The target was a RidA family protein.

Target sequence: MSDDNPGGRGVSRVNVEGLGRLPVFSHATLAGDLVFVSGTLGTLPGGFELAPGGMGGQTRQTLENIQAILEAAGVGLPDVVKVSVYVTDMSAFREMNEAYAAFFPSEPPARITLEVAGLALGALVEIECVAAKR

Starting minibinder sequence: SEEVAREFAETLAERGPSMTREEFIEFLEEVARGARRVGSEALEKQARKFIKVARESSNPAAKRRLARTLYYILADRAGLPPDEEKASKLLRRN

Predicted starting complex, target first:
Amino acid sequence: MSDDNPGGRGVSRVNVEGLGRLPVFSHATLAGDLVFVSGTLGTLPGGFELAPGGMGGQTRQTLENIQAILEAAGVGLPDVVKVSVYVTDMSAFREMNEAYAAFFPSEPPARITLEVAGLALGALVEIECVAAKR
Amino acid sequence: SEEVAREFAETLAERGPSMTREEFIEFLEEVARGARRVGSEALEKQARKFIKVARESSNPAAKRRLARTLYYILADRAGLPPDEEKASKLLRRN
């Protein structure tokens, strides 16, 4: 029997077929006009294998995966307002940036980059982001 | 093995932008068979995972993204630096 409270503000969840995911997280959540994309790794479609090509290859694949998640949420890379980049080896910073720049050719979002002790699957890079619907 | 990956990478770069989803799935089947013939278990498995993803998605952008990802995989197996212009063409709508 339903209550007089039909659902409140609502938080939607978005998951992309073919991108690896564990049941403990969604690829993205939507709250109001904001889209929150989970920390994403450069996994190949269909599983949890990491893309080849080192920091550059994993960065490209990570941003490809994020793009797919954003599109499933009804937004795109131009709608991204904040990016957090986590790398395991800051000496590869230039290589990461070269791959990253191709995905934000103009008006790039705010960004932070941090070196971390380790990432899941032995990944070199993990990226999360926030987008705003317009 | 490198030669097989190189040939597939070149074919994908040339024909991929114009492939339909169904043609791309057929190409992936050829990649899987070629990988099997040369004993590349990793490439065969990845090609079969891509077939599953391509069949399960109705989004045309998914085929384009799979094709670009496959190009990077094949170039790496071939020992080639990827050609970024060719990779970019695989994402373009036709």
């Amino acid at each position: 029997m339903s209550d007089d409270n039909p659902g409140g503000r609502g938080v939607s969840r978005v998951n992309v077929e073919g991108l690896g995911r564990l049941p403990v997280f969604s690829h993205a959540t939507l709250a109001g006009d904001l889209v929150f994309v989970s920390g994403t790794l450069g996994t190949l479609p269909g599983g949890f294998e990491l893309a080849p090509g080192g920091m550059g290859g994993q960065t490209r694949q990570t941003l490809e995966n994020i793009q797919a998640i954003l599109e499933a949420a009804g937004v795109g890379l131009p709608d991204v307002v904040k990016v957090s980049v986590y790398v395991t080896d800051m000496s590869a910073f230039r290589e990461m940036n070269e791959a990253y720049a191709a995905f934000f050719p103009s008006e790039p979002p705010a960004r932070i980059t941090l070196e971390v002790a380790g990432l899941a699957l032995g990944a070199l890079v993990e990226i999360e982001c926030v987008a705003a619907k317009r | 093995s490198e030669e097989v990956a190189r040939e597939f990478a070149e074919t994908l770069a040339e024909r991929g932008p114009s492939m339909t989803r169904e043609e791309f799935i057929e190409f992936l089947e050829e990649v899987a068979r070629g990988a099997r013939r040369v004993g590349s278990e990793a490439l065969e498995k990845q090609a079969r995972k891509f077939i599953k993803v391509a069949r399960e998605s109705s989004n045309p952008a998914a085929k384009r993204r799979l094709a670009r990802t496959l190009y990077y995989i094949l170039a790496d197996r071939a020992g080639l630096p990827p050609d970024e212009e060719k990779a970019s063409k695989l994402l373009r709508r036709n």

All structures and effects described here are predictions from a structural model, plausible but not verified by measurement.

The first mutant combined R65M and D76A in binder helix 4. R65 had formed a salt bridge with target E71 and lain against target E64 and A68, while D76 had touched target P52. The mutant's predicted affinity was lower than that of the starting design. It could not be placed reliably on the target. Losing a positive charge beside the target's glutamates was a plausible cause, although the edits were not separated.

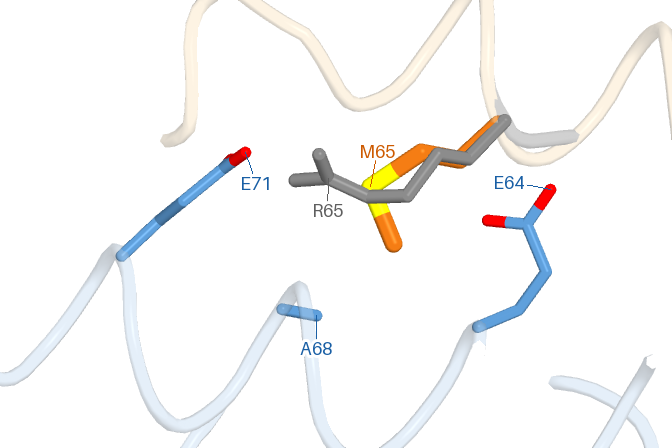
R65M, overlaid on the earlier design's pose, is shown with target E64, A68 and E71 (old side chain gray, new side chain orange, target residues blue). Each close-up shows one of several predicted models, with close polar atoms joined by dashes; the text follows the consensus of the predictions, so the two can differ.

In helix 3, F50Y added a hydroxyl to a ring that had rested on target P45. Its computed effect was to weaken binding. No dependable binding arrangement emerged, but a polar group may have been poorly suited to this nonpolar stretch of target loop.

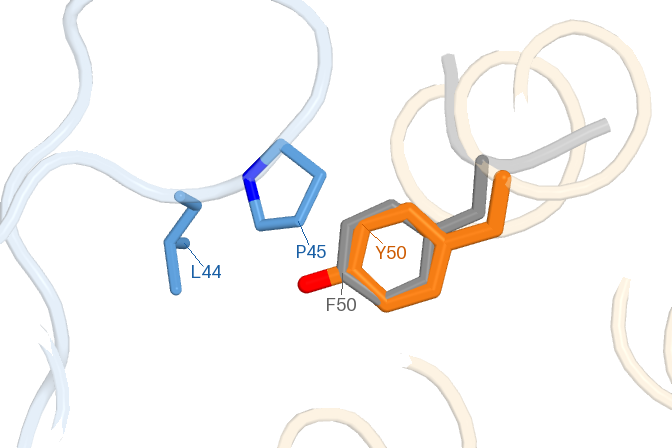
F50Y is shown with target L44 and P45.

R21K exchanged one basic residue for another in helix 2, where the arginine had made no consistent target contact. The edit boosted predicted affinity and entered the parent sequence, the best design so far and the basis of the next mutant. K21 also lacked a lasting contact, so the interface did not explain the gain.

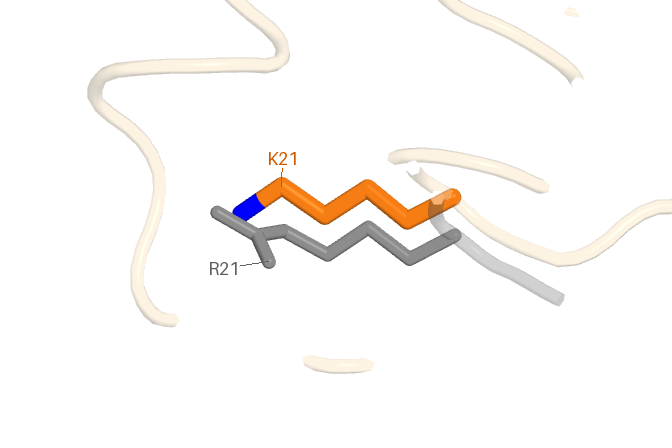
R21K is shown, with no target residue near enough to draw.

S88N replaced a helix 5 serine that had no regular partner on the target. Relative to the parent sequence, modelled affinity was raised, and the edit was kept. The asparagine found no partner either, leaving the reason unclear.

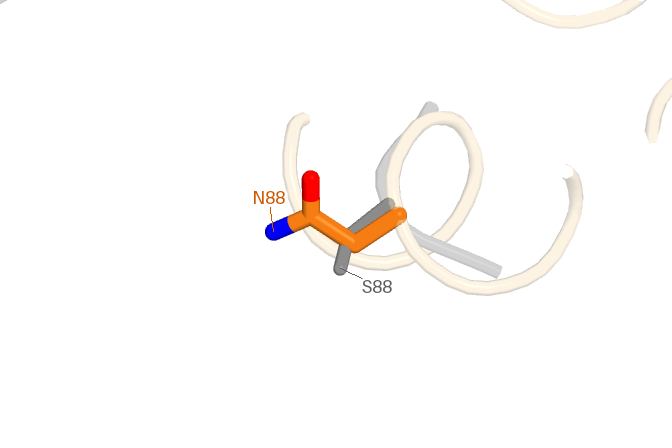
S88N is shown, with no target residue in range.

L66V shortened a helix 4 side chain that had packed against target P45. This mutant was predicted to be a much weaker binder than the parent sequence. Its position on the target was uncertain. Valine may have failed to reach the proline, and its β-branched shape also suits helices less well than that of leucine.

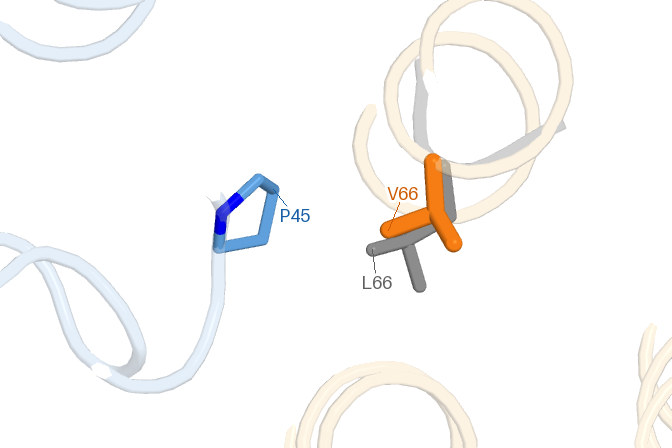
L66V is shown with target P45.

V53L enlarged a helix 3 residue that had sat against target G18 and P45. With the parent sequence as the baseline, the edit lowered computed affinity. L53 kept the P45 contact but lost G18, while binder R65 gained packing against target E64, and binder T69 against target P45. The longer side chain probably fitted less well where these target loops met.

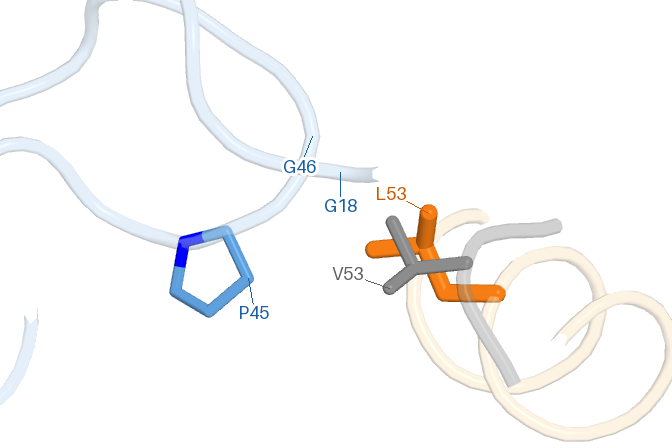
V53L is shown with target G18, P45 and G46.

I73V and R77K were introduced together in helix 4. I73 had touched target L44 and P52, whereas R77 had made no persistent contact. Predicted affinity was higher than that of the parent sequence, and both edits were carried forward. V73 touched only L44, K77 remained unengaged, and binder T69 gained a hydrogen bond to target E64. The smaller valine may have let the helix settle more favorably, but neither edit could be credited alone.

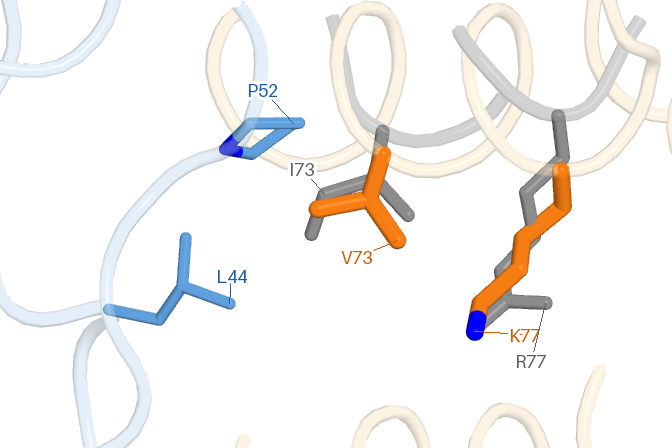
I73V and R77K are shown with target L44 and P52.

V53L was then made in the updated parent sequence, whose valine still contacted target G18 and P45. Its modelled effect was to weaken binding greatly. Leucine retained both partners this time, so the contacts did not account for the loss, though crowding remained a possibility.

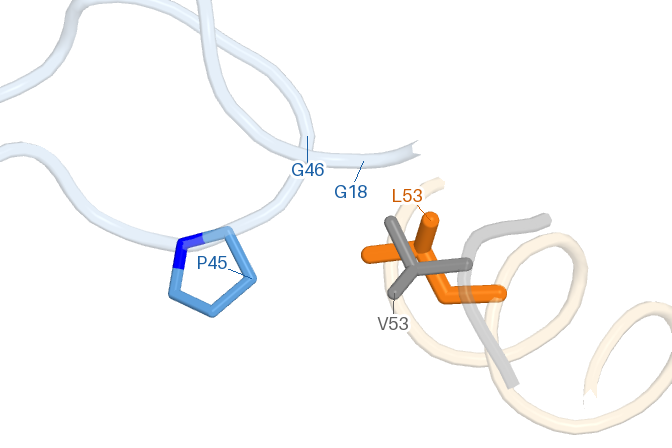
V53L is shown in the updated sequence with target G18, P45 and G46.

The next mutant paired V53L, at the contact with target G18 and P45, with T69A in helix 4. T69 had hydrogen-bonded to target Q61 and E64. The pair severely compromised predicted affinity. L53 now met target P45 and G46, and A69 lay on P45 without the threonine's hydrogen bonds. Binder R65 gained contact with target A68, but binder Q46 lost its hydrogen bond to the P45 backbone. The missing polar interactions probably added to the cost of the leucine.

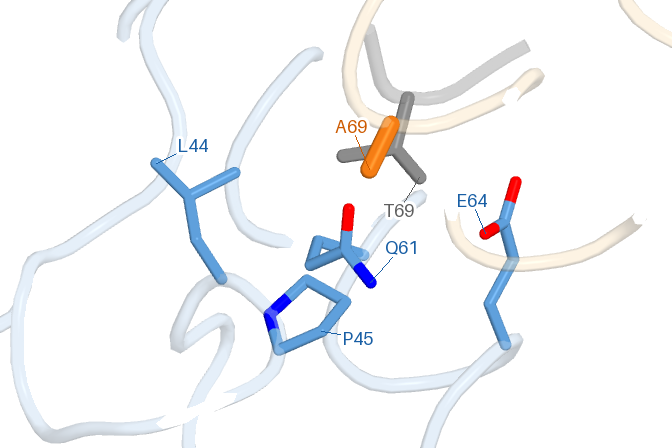
T69A is shown with target L44, P45, Q61 and E64.

V53Q and V73F replaced the valines that had touched target G18 and P45, and target L44, respectively. Relative to the parent sequence, expected affinity was sharply lowered. The model gave no trustworthy placement. Both side chains were larger, and either might have held the binder away from the target loops.

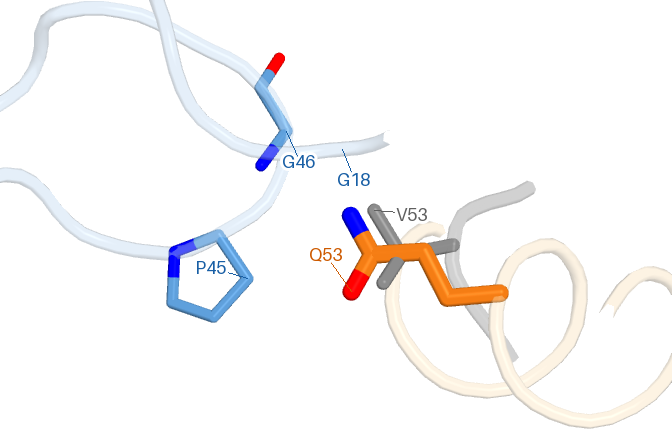
V53Q is shown with target G18, P45 and G46.

V53M was combined with D76T, changing the valine beside target G18 and P45 and the aspartate on target P52. The mutant was computed to be a far weaker binder than the parent sequence. Its binding geometry was unresolved. Methionine may have been too long for the site, although threonine could also have contributed.

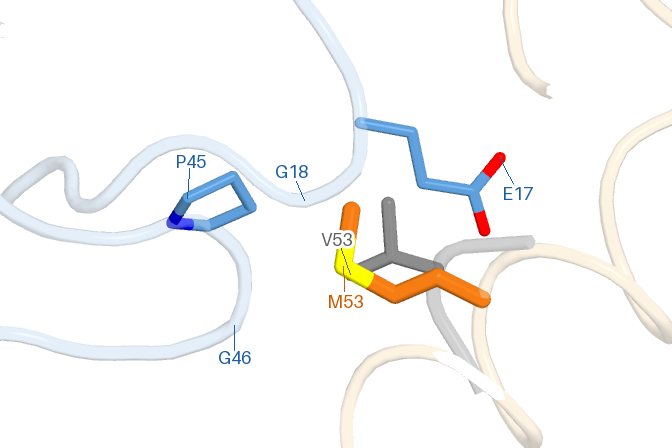
V53M is shown with target E17, G18, P45 and G46.

R68L and D76W exchanged charged helix 4 residues for hydrophobic ones. Binder R68 had formed a salt bridge with target E64 and lain along target R60, and D76 had touched target P52. Against the parent sequence, the edits greatly lowered predicted affinity. No reliable complex was obtained. The loss of the salt-bridging arginine, the bulk of tryptophan, or both could have been responsible.

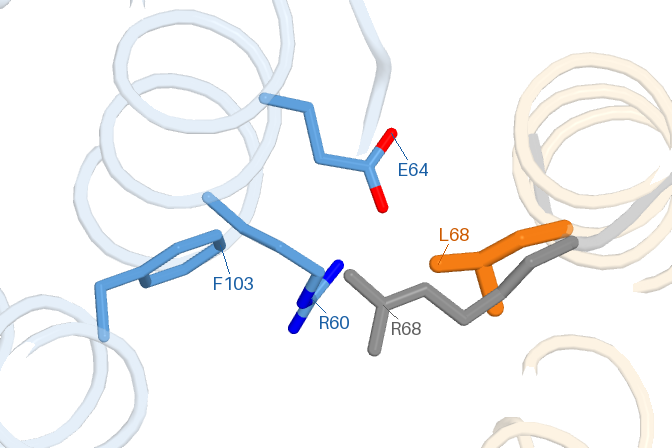
R68L, overlaid on the earlier design's pose, is shown with target R60, E64 and F103.

S58K, in the loop before helix 4, was paired with A62I within that helix. Neither original residue had consistently touched the target. The mutant's modelled affinity was higher than that of the parent sequence, and both edits were retained. The new side chains made no stable target contact either, so any benefit was presumably indirect and could not be assigned to one edit.

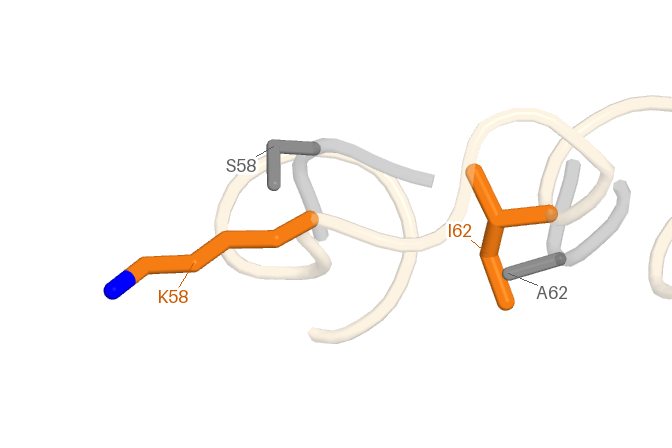
S58K and A62I are shown, with no target residue close enough to draw.

T69A was next made alone, removing a hydroxyl that in the current parent sequence bonded to target Q61. Its predicted effect was to weaken binding. A69 only grazed target L44, P45 and Q61. Binder F50 gained contact with target L44, but binder N59 lost a hydrogen bond to target E71, and binder R65 no longer packed against target Q67. The threonine therefore appeared to help seat helix 4 against the target's helical surface.

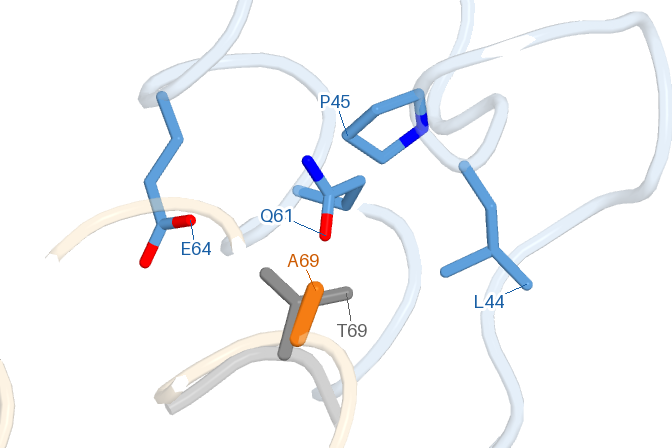
T69A is shown with target L44, P45, Q61 and E64.

V53H put a polar aromatic ring in place of the valine on target G18 and P45. The edit heavily compromised computed affinity. Histidine touched the same residues, so no lost contact explained the result. Like leucine, glutamine and methionine, however, it was larger than valine, which suggested limited room against the glycine backbone and the rigid proline.

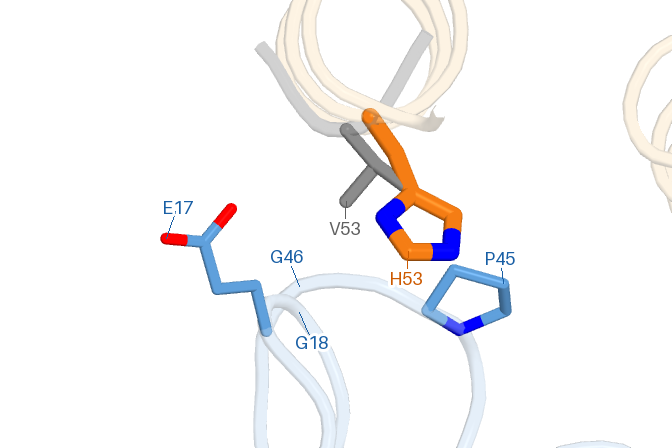
V53H is shown with target E17, G18, P45 and G46.

K49V and F50W altered neighboring helix 3 residues that had rested on target G46 and P45, respectively. Relative to the parent sequence, predicted affinity was greatly lowered. V49 still touched G46, and W50 packed against target L44 and P45 and hydrogen-bonded to the P45 backbone. Binder R65 and R68 gained packing against target A68 and E64, respectively, and binder Y72 gained a hydrogen bond to target R60. However, binder Q46 and N59 lost their hydrogen bonds to target P45 and E71, and binder V53 left P45. The large indole may have made its contacts at the expense of better ones, although its effect was not isolated.

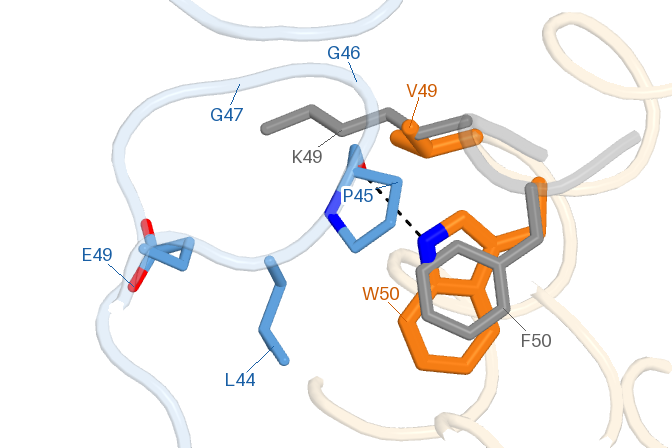
K49V and F50W are shown with target L44, P45, G46, G47 and E49.

Y72D replaced a helix 4 tyrosine that had lain against target R60. The mutant was predicted to be a much weaker binder than the parent sequence. It had no well-defined position on the target. Although aspartate can pair with arginine, it probably could not replace the ring's broad packing surface, and it added negative charge near a target helix bearing E64.

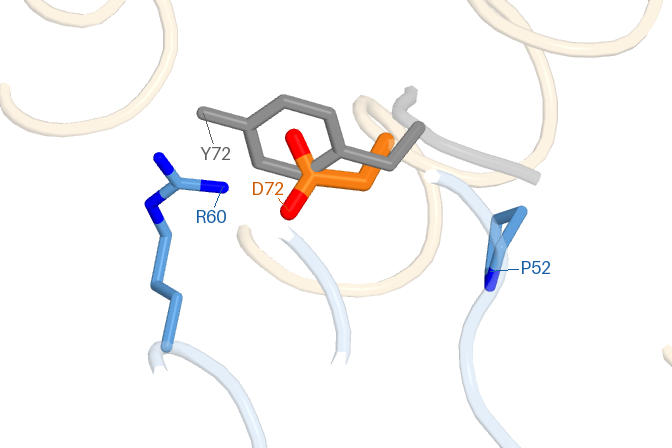
Y72D is shown with target P52 and R60.

T69S removed a methyl group from the threonine that hydrogen-bonded to target Q61. With the parent sequence as the baseline, the edit lowered modelled affinity. S69 preserved the bond to Q61, and binder F50 and R65 gained contacts with target L44 and A68, respectively. As with T69A alone, binder N59 lost its bond to target E71. A hydroxyl was apparently not sufficient, and threonine's methyl group may have helped to set the local geometry.

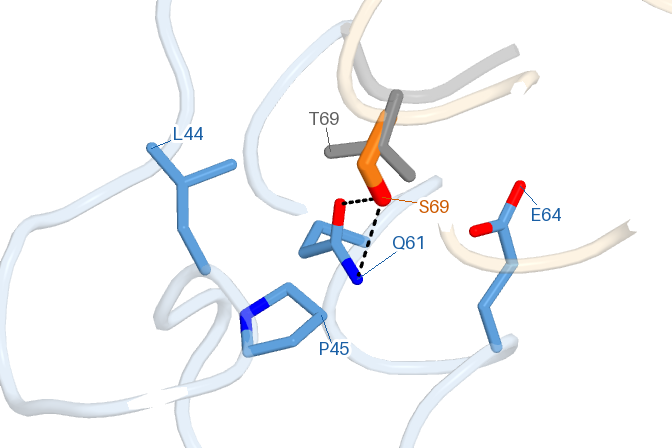
T69S is shown with target L44, P45, Q61 and E64.

The best design overall carried R21K, S58K, A62I, I73V, R77K and S88N. It was predicted to bind far better than the starting design, and its interface was modelled with confidence.

Final sequence: SEEVAREFAETLAERGPSMTKEEFIEFLEEVARGARRVGSEALEKQARKFIKVARESKNPAIKRRLARTLYYVLADKAGLPPDEEKANKLLRRN

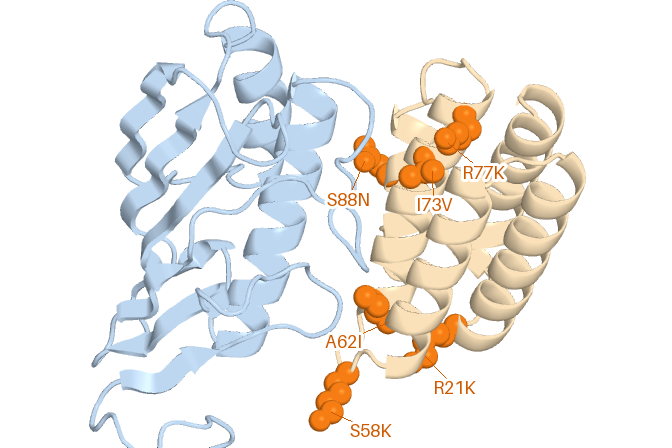
The final complex is shown with the target in pale blue, the binder in pale orange and the side chains that differ from the start as orange spheres.

The predictions favored a binder that fitted closely around the target loop at L44, P45 and G46. Binder F50, V53 and L66 supplied nonpolar packing on P45, binder Q46 hydrogen-bonded to its backbone, and binder K49 and V73 covered G46 and L44, respectively. Compact valine was preferred at position 53, phenylalanine over tyrosine at 50, and leucine over valine at 66.

Against the target's helical surface, the favored binder residues were threonine at 69 for target Q61, an aromatic ring at 72 for target R60, and arginines at 65 and 68 for target E71 and E64. Binder N59 also bonded to target E71, and binder D76 rested on target P52. Support for the arginines, K49, V73 and D76 came only from paired edits.

The predictions disfavored enlarging positions 50 or 53, trimming positions 66, 69 or 72, and removing the salt-bridging charges. They favored keeping these contacts intact, with conservative change at position 73 and further variation confined to residues outside the interface.